Researcher: The target is a DotU family type IV/VI secretion system protein from Pseudomonas aeruginosa.

Target sequence: HPWHILGVAVERALELSTRITRRLWRSAFASVGDAAGVQVKAMVYAFVALVDETLVFSAWPGQGAWQEKPLESHLYGSRQAGEYLPLAIKRLLDERAPASRDLANVYLQCLILGFRGRLRGPRGEALHEKWRQALFAFAWQREADAADLGRRLE

Starting minibinder: MTEEEARRLREALARLVDPEIDGDSPATRRIKRLFFRAYVAILKLIGADEQARDFEEIADALD

The two are predicted to dock like this:
């Protein structure tokens, strides 16, 4: 029965993604403690956003059901990551607070792995590339340090 | 793609799977590795095995 097969695929994806999200949450707290709780929440939210975009835009039996109720909805009760995460990335890049370099690394990872959100589409690709370059430079200061690193390794 | 753009992309991929090139905190390295492996596991679950293998091969090439 098609509904039975579809329900199994969605249930397995939800179980895995929820379990992994909770493991990521625990690992991040163990590493940074309560004092960095805002950044831990942002890192976990970025993972959830990437998962949802992947499962909404990939061809698999549960694609439609996931679009109707993504992981974000299950865990946070919201459906705003496609707009919110790009906005959070823009805010990070506008402020460039040194304490946010670890979060910038995680956001860069999200973009490299394929997160687009509202940047999906031809005009958004250029901004996506600019943000990857900016996050890379900020997280590792690579625009200034890339030339220096090359000299040091010669 | 320009030579400089290609170099920047290679460096971005290296940072994604192996942060030895700069001073990621140990906590950040652990989080990034778990994030990456988790994402690959989800790709395999939904049947995107070829894409999942592509990311695993990049990580293995940096070992």
């Amino acid at each position: 029965h098609p509904w039975h097969i579809l329900g199994v695929a969605v249930e397995r994806a939800l179980e895995l993604s929820t379990r992994i999200t909770r493991r990521l949450w625990r690992s991040a707290f163990a590493s940074v403690g309560d004092a960095a709780g805002v950044q831990v929440k942002a890192m976990v939210y970025a993972f959830v956003a990437l998962v949802d975009e992947t499962l909404v835009f990939s061809a698999w039996p549960g694609q439609g059901a996931w679009q109707e109720k993504p992981l974000e909805s299950h865990l946070y009760g919201s459906r705003q990551a496609g707009e919110y995460l790009p906005l959070a990335i823009k805010r990070l890049l506008d402020e460039r607070a040194p304490a946010s370099r670890d979060l910038a690394n995680v956001y860069l990872q999200c973009l490299i792995l394929g997160f687009r959100g509202r940047l999906r589409g031809p005009r958004g690709e250029a901004l996506h590339e600019k943000w990857r370059q900016a996050l890379f430079a900020f997280a590792w200061q690579r625009e200034a340090d890339a030339a220096d690193l090359g000299r040091r390794l010669e | 793609m320009t030579e400089e753009e290609a170099r920047r992309l290679r460096e971005a991929l290296a940072r994604l799977v192996d942060p030895e090139i700069d001073g990621d905190s140990p906590a950040t390295r652990r989080i990034k590795r778990l994030f990456f492996r988790a994402y690959v596991a989800i790709l395999k679950l939904i049947g995107a095995d070829e894409q999942a293998r592509d990311f695993e091969e990049i990580a293995d090439a940096l070992d």

Modeller: Every structure and outcome here comes from computed predictions, and none reflects a measured affinity.

Researcher: What does T28S do? The binder's T28, in helix 2, rests against target D102 and hydrogen-bonds to it.

Modeller: Predicted binding is about the same, so the starting design remains our reference. Serine still touches target D102 but loses the hydrogen bond, which suggests that this bond contributes little.

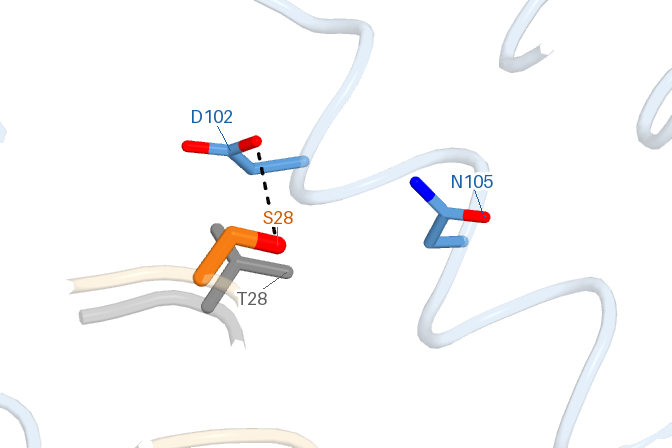
T28S beside target D102 and N105, with the old side chain gray, the new one orange and target residues blue. In every panel, a dashed line is a polar contact in that particular model; only those that persist from model to model count as bonds in the text.

Researcher: How about L34A with F55Y? L34 in helix 2 contacts target R23 and L24, while F55 in helix 3 meets target L113.

Modeller: The pair is a predicted gain and becomes the reference. Alanine only grazes target L24 and S27, and tyrosine keeps the contact with target L113. Binder A41 and I42 now reach target I20, while binder A38 leaves it. A smaller residue at 34 may let helix 2 settle differently, but neither edit can be credited alone.

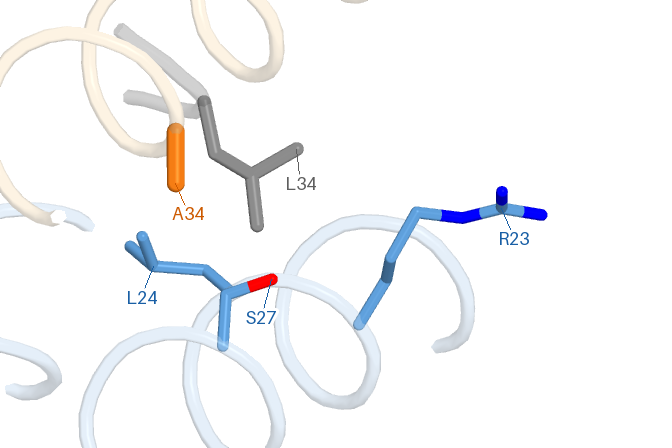
L34A with target R23, L24 and S27.

Researcher: E20D shortens an acidic residue in the binder's loop that has no consistent contact with the target. Does it matter?

Modeller: The prediction hardly moves, and the reference stays. Aspartate finds no steady partner either, so keeping the same charge away from the interface probably changes little.

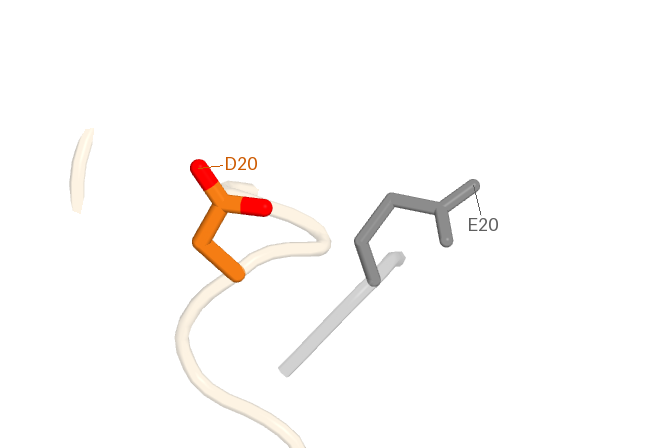
E20D, with the old binder overlaid on the new pose and no target residue near enough to draw.

Researcher: In the same loop, D24 only brushes target N105 and W140. What happens with D24I?

Modeller: It is computed to be neutral and is not kept. Isoleucine packs against target N105, but binder T28 trades that residue for target D102, and binder R15 loses target F136. These small gains and losses may cancel.

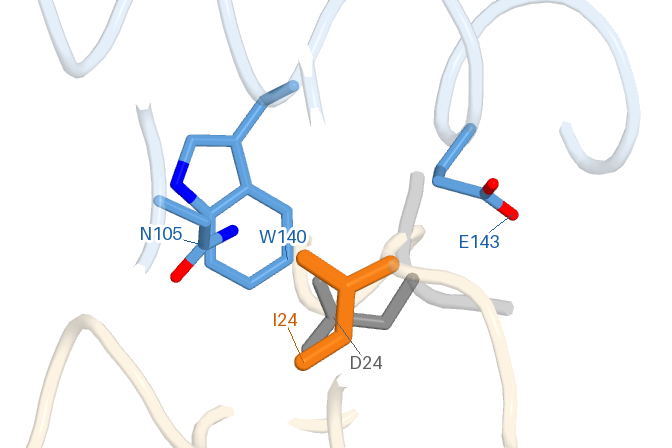
D24I near target N105, W140 and E143.

Researcher: What about A14K with Y39G? A14 in helix 1 has no steady target contact. Y39 in helix 2 lies against target L50, T54 and L113, with a hydrogen bond to that threonine.

Modeller: This variant is expected to bind about as well as the reference, which stays in place. Lysine finds no partner, glycine scarcely reaches target F47, and the binder shifts its pose. The contacts don't explain why removing so large a side chain is tolerated.

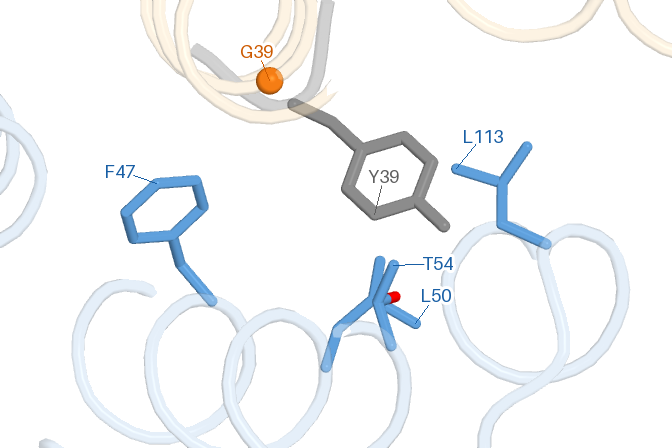
Y39G with target F47, L50, T54 and L113.

Researcher: The binder's loop residue D22 makes only a glancing contact with target R142. How does D22T fare?

Modeller: Predicted binding is stronger, and T22 is carried forward. Threonine packs against target W140, while the neighboring binder I21 moves from that tryptophan to target F136. A neutral side chain with a methyl group plausibly suits this aromatic patch better than a carboxylate does.

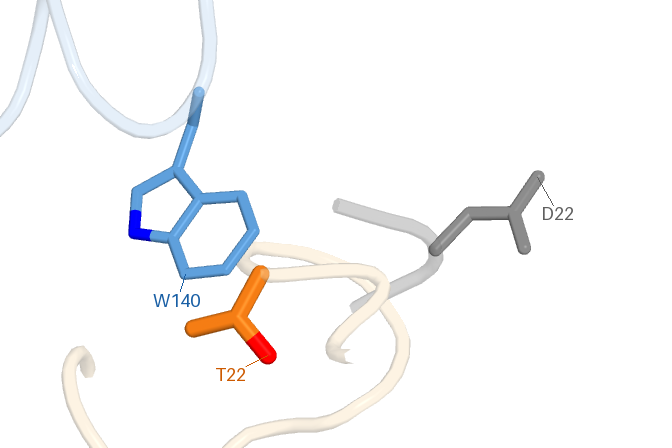
D22T beside target W140, with the old binder overlaid on the new pose.

Researcher: And A12L with I46P? A12 in helix 1 touches target I112, and I46, late in helix 2, touches target L55 and W60.

Modeller: Together they are a predicted loss, so neither is kept. Leucine holds target I112 and adds L153, while proline retains target L55 and W60 and adds S58. Proline lacks the backbone hydrogen-bond donor a helix uses, so strain may outweigh the added contacts, though the leucine could also contribute.

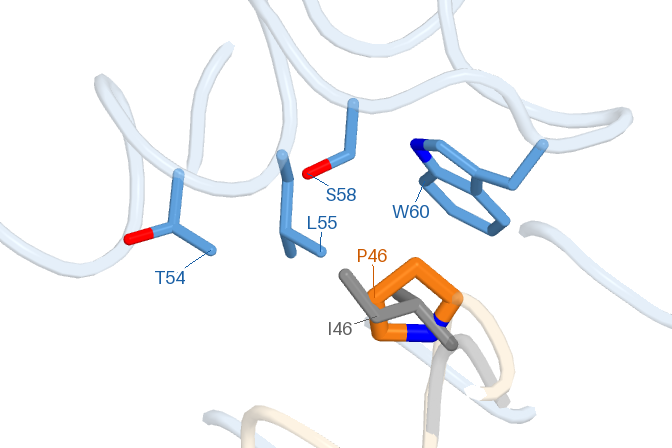
I46P among target T54, L55, S58 and W60.

Researcher: What if T22D is paired with K32R? T22 sits against target W140, and K32 in helix 2 against target N105 and Q109.

Modeller: The variant is expected to be a weaker binder, and the reference stands. Arginine adds target V106 and hydrogen bonds to target Q109, but aspartate barely reaches target W140. Undoing the favorable threonine edit could account for the result, leaving arginine's own effect uncertain.

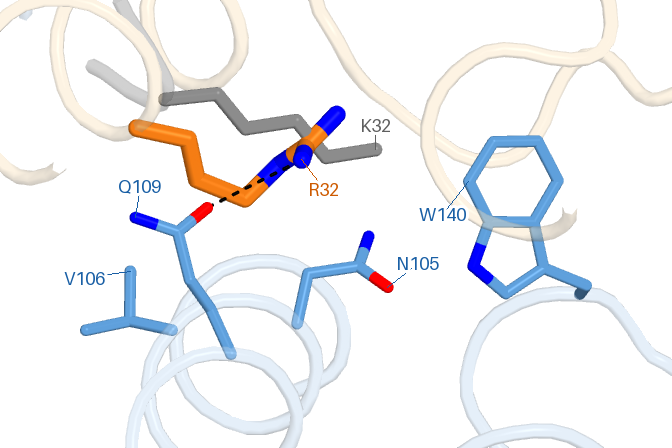
K32R with target N105, V106, Q109 and W140.

Researcher: Consider T22V with I31F. T22 contacts target W140, and I31 in helix 2 contacts target S31 and M43.

Modeller: That combination is computed to be unfavorable and is dropped. Valine leaves target W140 and only skims N105. Phenylalanine reaches target L24, A28, M43 and V106. Either the lost loop contact or the bulk of the new ring might be responsible.

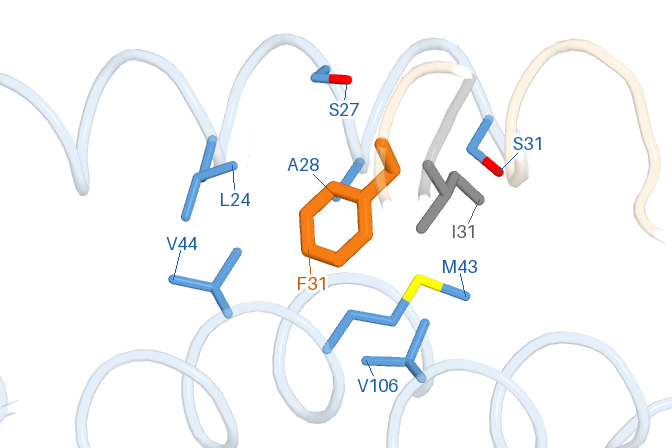
I31F among target L24, S27, A28, S31, M43, V44 and V106.

Researcher: T22G alone removes the side chain that meets target W140. What follows?

Modeller: Predicted binding is weaker, so threonine stays. Glycine hardly touches target W140, and binder I21 returns to that ring. As with aspartate and valine, position 22 loses its packing on the tryptophan, which supports the inference that this contact matters.

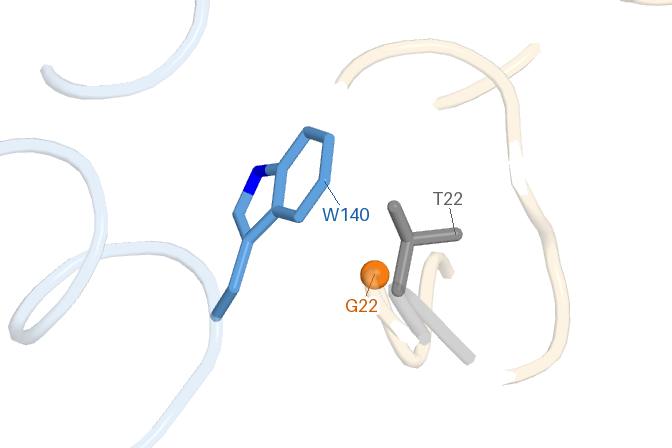
T22G next to target W140.

Researcher: A12F puts an aromatic ring where the binder's alanine touches target I112. What is the outcome?

Modeller: There is no appreciable predicted change, and alanine is retained. The ring still contacts just target I112, while binder L16 loses target Q109 and binder I21 loses target F136. The site seems to accept bulk without rewarding it.

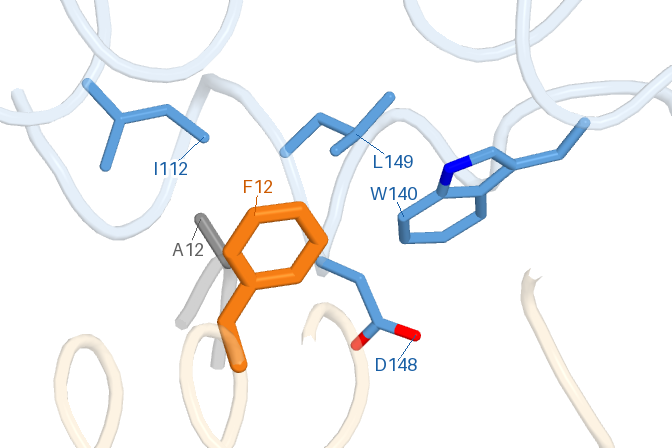
A12F with target I112, W140, D148 and L149.

Researcher: What about Y39P? In the reference, this tyrosine contacts target F47, L50, T54 and L113 and hydrogen-bonds to the threonine.

Modeller: It is a large predicted loss, and tyrosine stays. Proline touches only target F47, the pose shifts, and helix 1 loses contacts with target Q109, I112 and F136. Since the variant with glycine here is tolerated, losing the ring is an incomplete explanation. Proline more likely distorts the middle of helix 2.

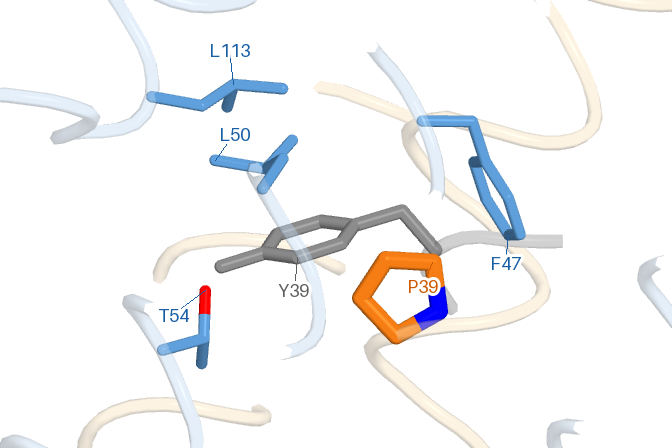
Y39P facing target F47, L50, T54 and L113.

Researcher: F36L and Y55V replace two binder aromatics. F36 in helix 2 contacts target Q109 and L113, and Y55 also meets target L113. How do they do?

Modeller: This variant is expected to be a stronger binder and becomes the reference. Leucine keeps target Q109, and valine only brushes target L113. Along helix 2, binder F35 gains target L24, binder A41 gains target L16, and binder I42 gains target T54. Less bulk may let that helix seat better, although the two edits' shares can't be separated.

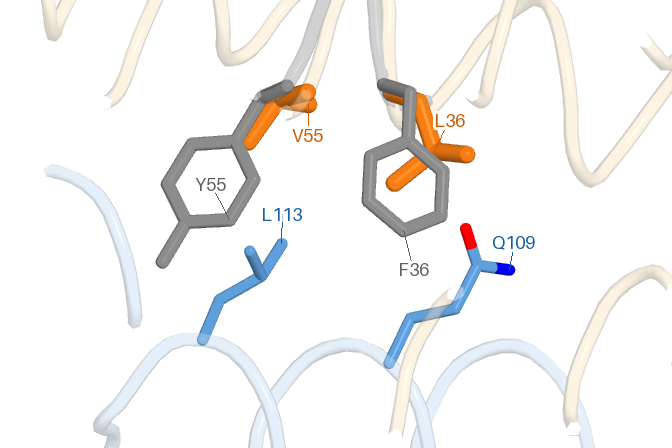
F36L and Y55V near target Q109 and L113.

Researcher: K44 is in the binder's helix 2 and has no steady target partner. Does K44R change anything?

Modeller: Predicted binding is essentially unchanged, and so is the reference. Arginine makes no steady contact either, consistent with swapping one positive side chain for another outside the interface.

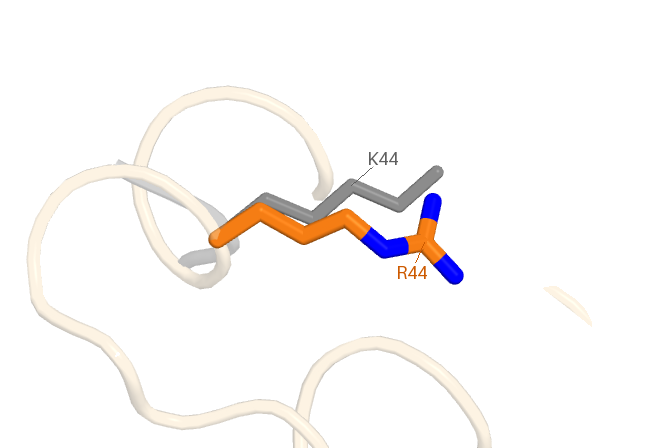
K44R, with no target residue close enough to show.

Researcher: How does K32Y with A38K compare? K32 touches target N105 and Q109, and A38, farther along helix 2, touches target F47.

Modeller: The pair is computed to be strongly unfavorable and is discarded. Tyrosine keeps both partners and hydrogen-bonds to target N105. The new lysine reaches target I20, R23 and F47, placing a positive charge beside hydrophobic residues and an arginine. That is a plausible cost, though the edit at 32 may share the blame.

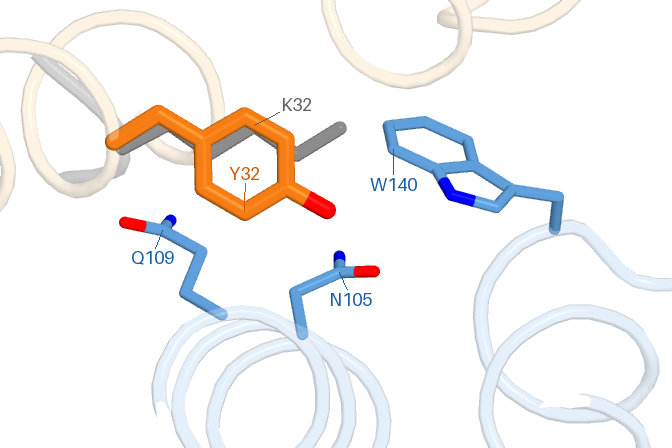
K32Y beside target N105, Q109 and W140.

Researcher: What of A41H with I46K? In helix 2, A41 contacts target L16 and I20, and I46 now contacts target S58 and W60.

Modeller: They come out level with the reference in the prediction and are not adopted. Histidine keeps only target I20. Lysine trades target W60 for T54 and hydrogen-bonds to target S58, so a polar contact may offset some lost hydrophobic packing.

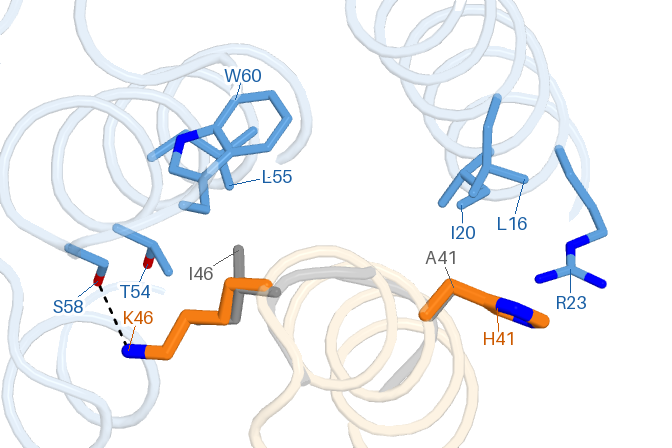
I46K and A41H with target L16, I20, R23, T54, L55, S58 and W60.

Researcher: I58A trims a residue in the binder's helix 3 that makes no consistent target contact. What does it do?

Modeller: The edit is computed to be favorable and joins the reference. Alanine has no steady target contact either, and binder K32 loses target N105. The contacts don't explain the gain, though an indirect effect on how the binder's helices pack is possible.

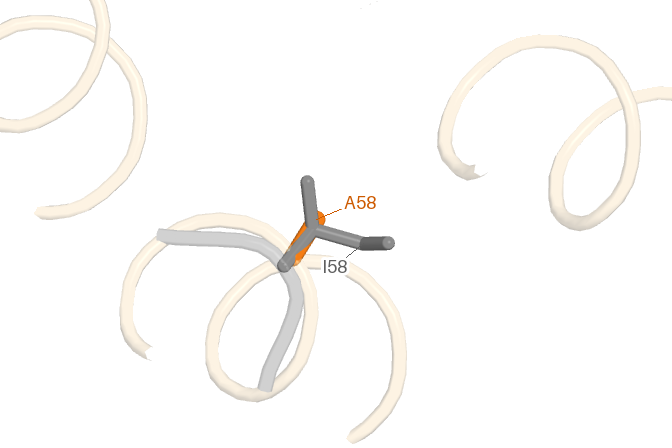
I58A, with no target residue within drawing distance.

Researcher: And K32L? The binder's lysine now rests only against target Q109.

Modeller: Predicted binding is weaker, so lysine stays. Leucine touches both target N105 and Q109, but their polar amides may suit a flexible, charged side chain better than a branched hydrocarbon. The arginine and tyrosine variants are also predicted losses, although each carries a second edit.

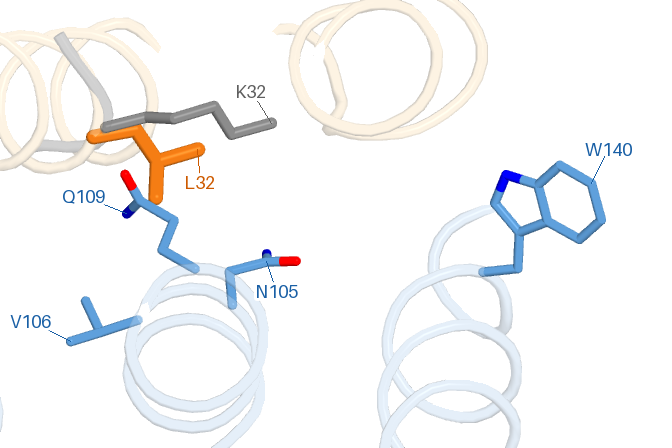
K32L with target N105, V106, Q109 and W140.

Researcher: Which design is best overall?

Modeller: It is the variant carrying D22T, L34A, F36L, F55V and I58A, with position 55 passing through tyrosine on the way. It is expected to be a much stronger binder than the start, and its interface is predicted with confidence.

Final sequence: MTEEEARRLREALARLVDPEITGDSPATRRIKRAFLRAYVAILKLIGADEQARDVEEAADALD

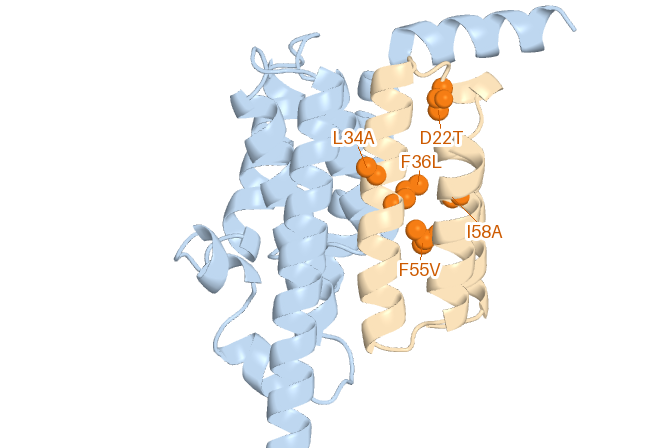
The whole final complex, with the target pale blue, the binder pale orange and side chains that differ from the start as orange spheres.

Researcher: What does this target want from a binder?

Modeller: The predictions favor an unbroken helix 2 with a hydrophobic face. At its center, the aromatic binder F35 sits among target L24, F47, L50, V106, Q109, C110 and L113. Binder Y39 packs alongside and hydrogen-bonds to target T54, though one variant does without it. The aliphatic binder I42, L45 and I46 extend that face toward target I20, L55 and W60, and binder I31 covers target M43. From helix 1, binder L9, A12 and L16 supply nonpolar contacts to target I112.

Around this core, the predictions favor threonine at binder position 22 against target W140, and lysine at 32 beside target Q109. They also favor smaller side chains at binder positions 34, 36, 55 and 58, although only the edit at 58 is seen in isolation.

They argue against proline in helix 2, glycine or aspartate at 22, leucine at 32, and possibly a long, charged residue in place of the small binder A38. Added bulk and extra contacts do not reliably improve predicted binding, so how well the whole helix fits appears to be the better guide.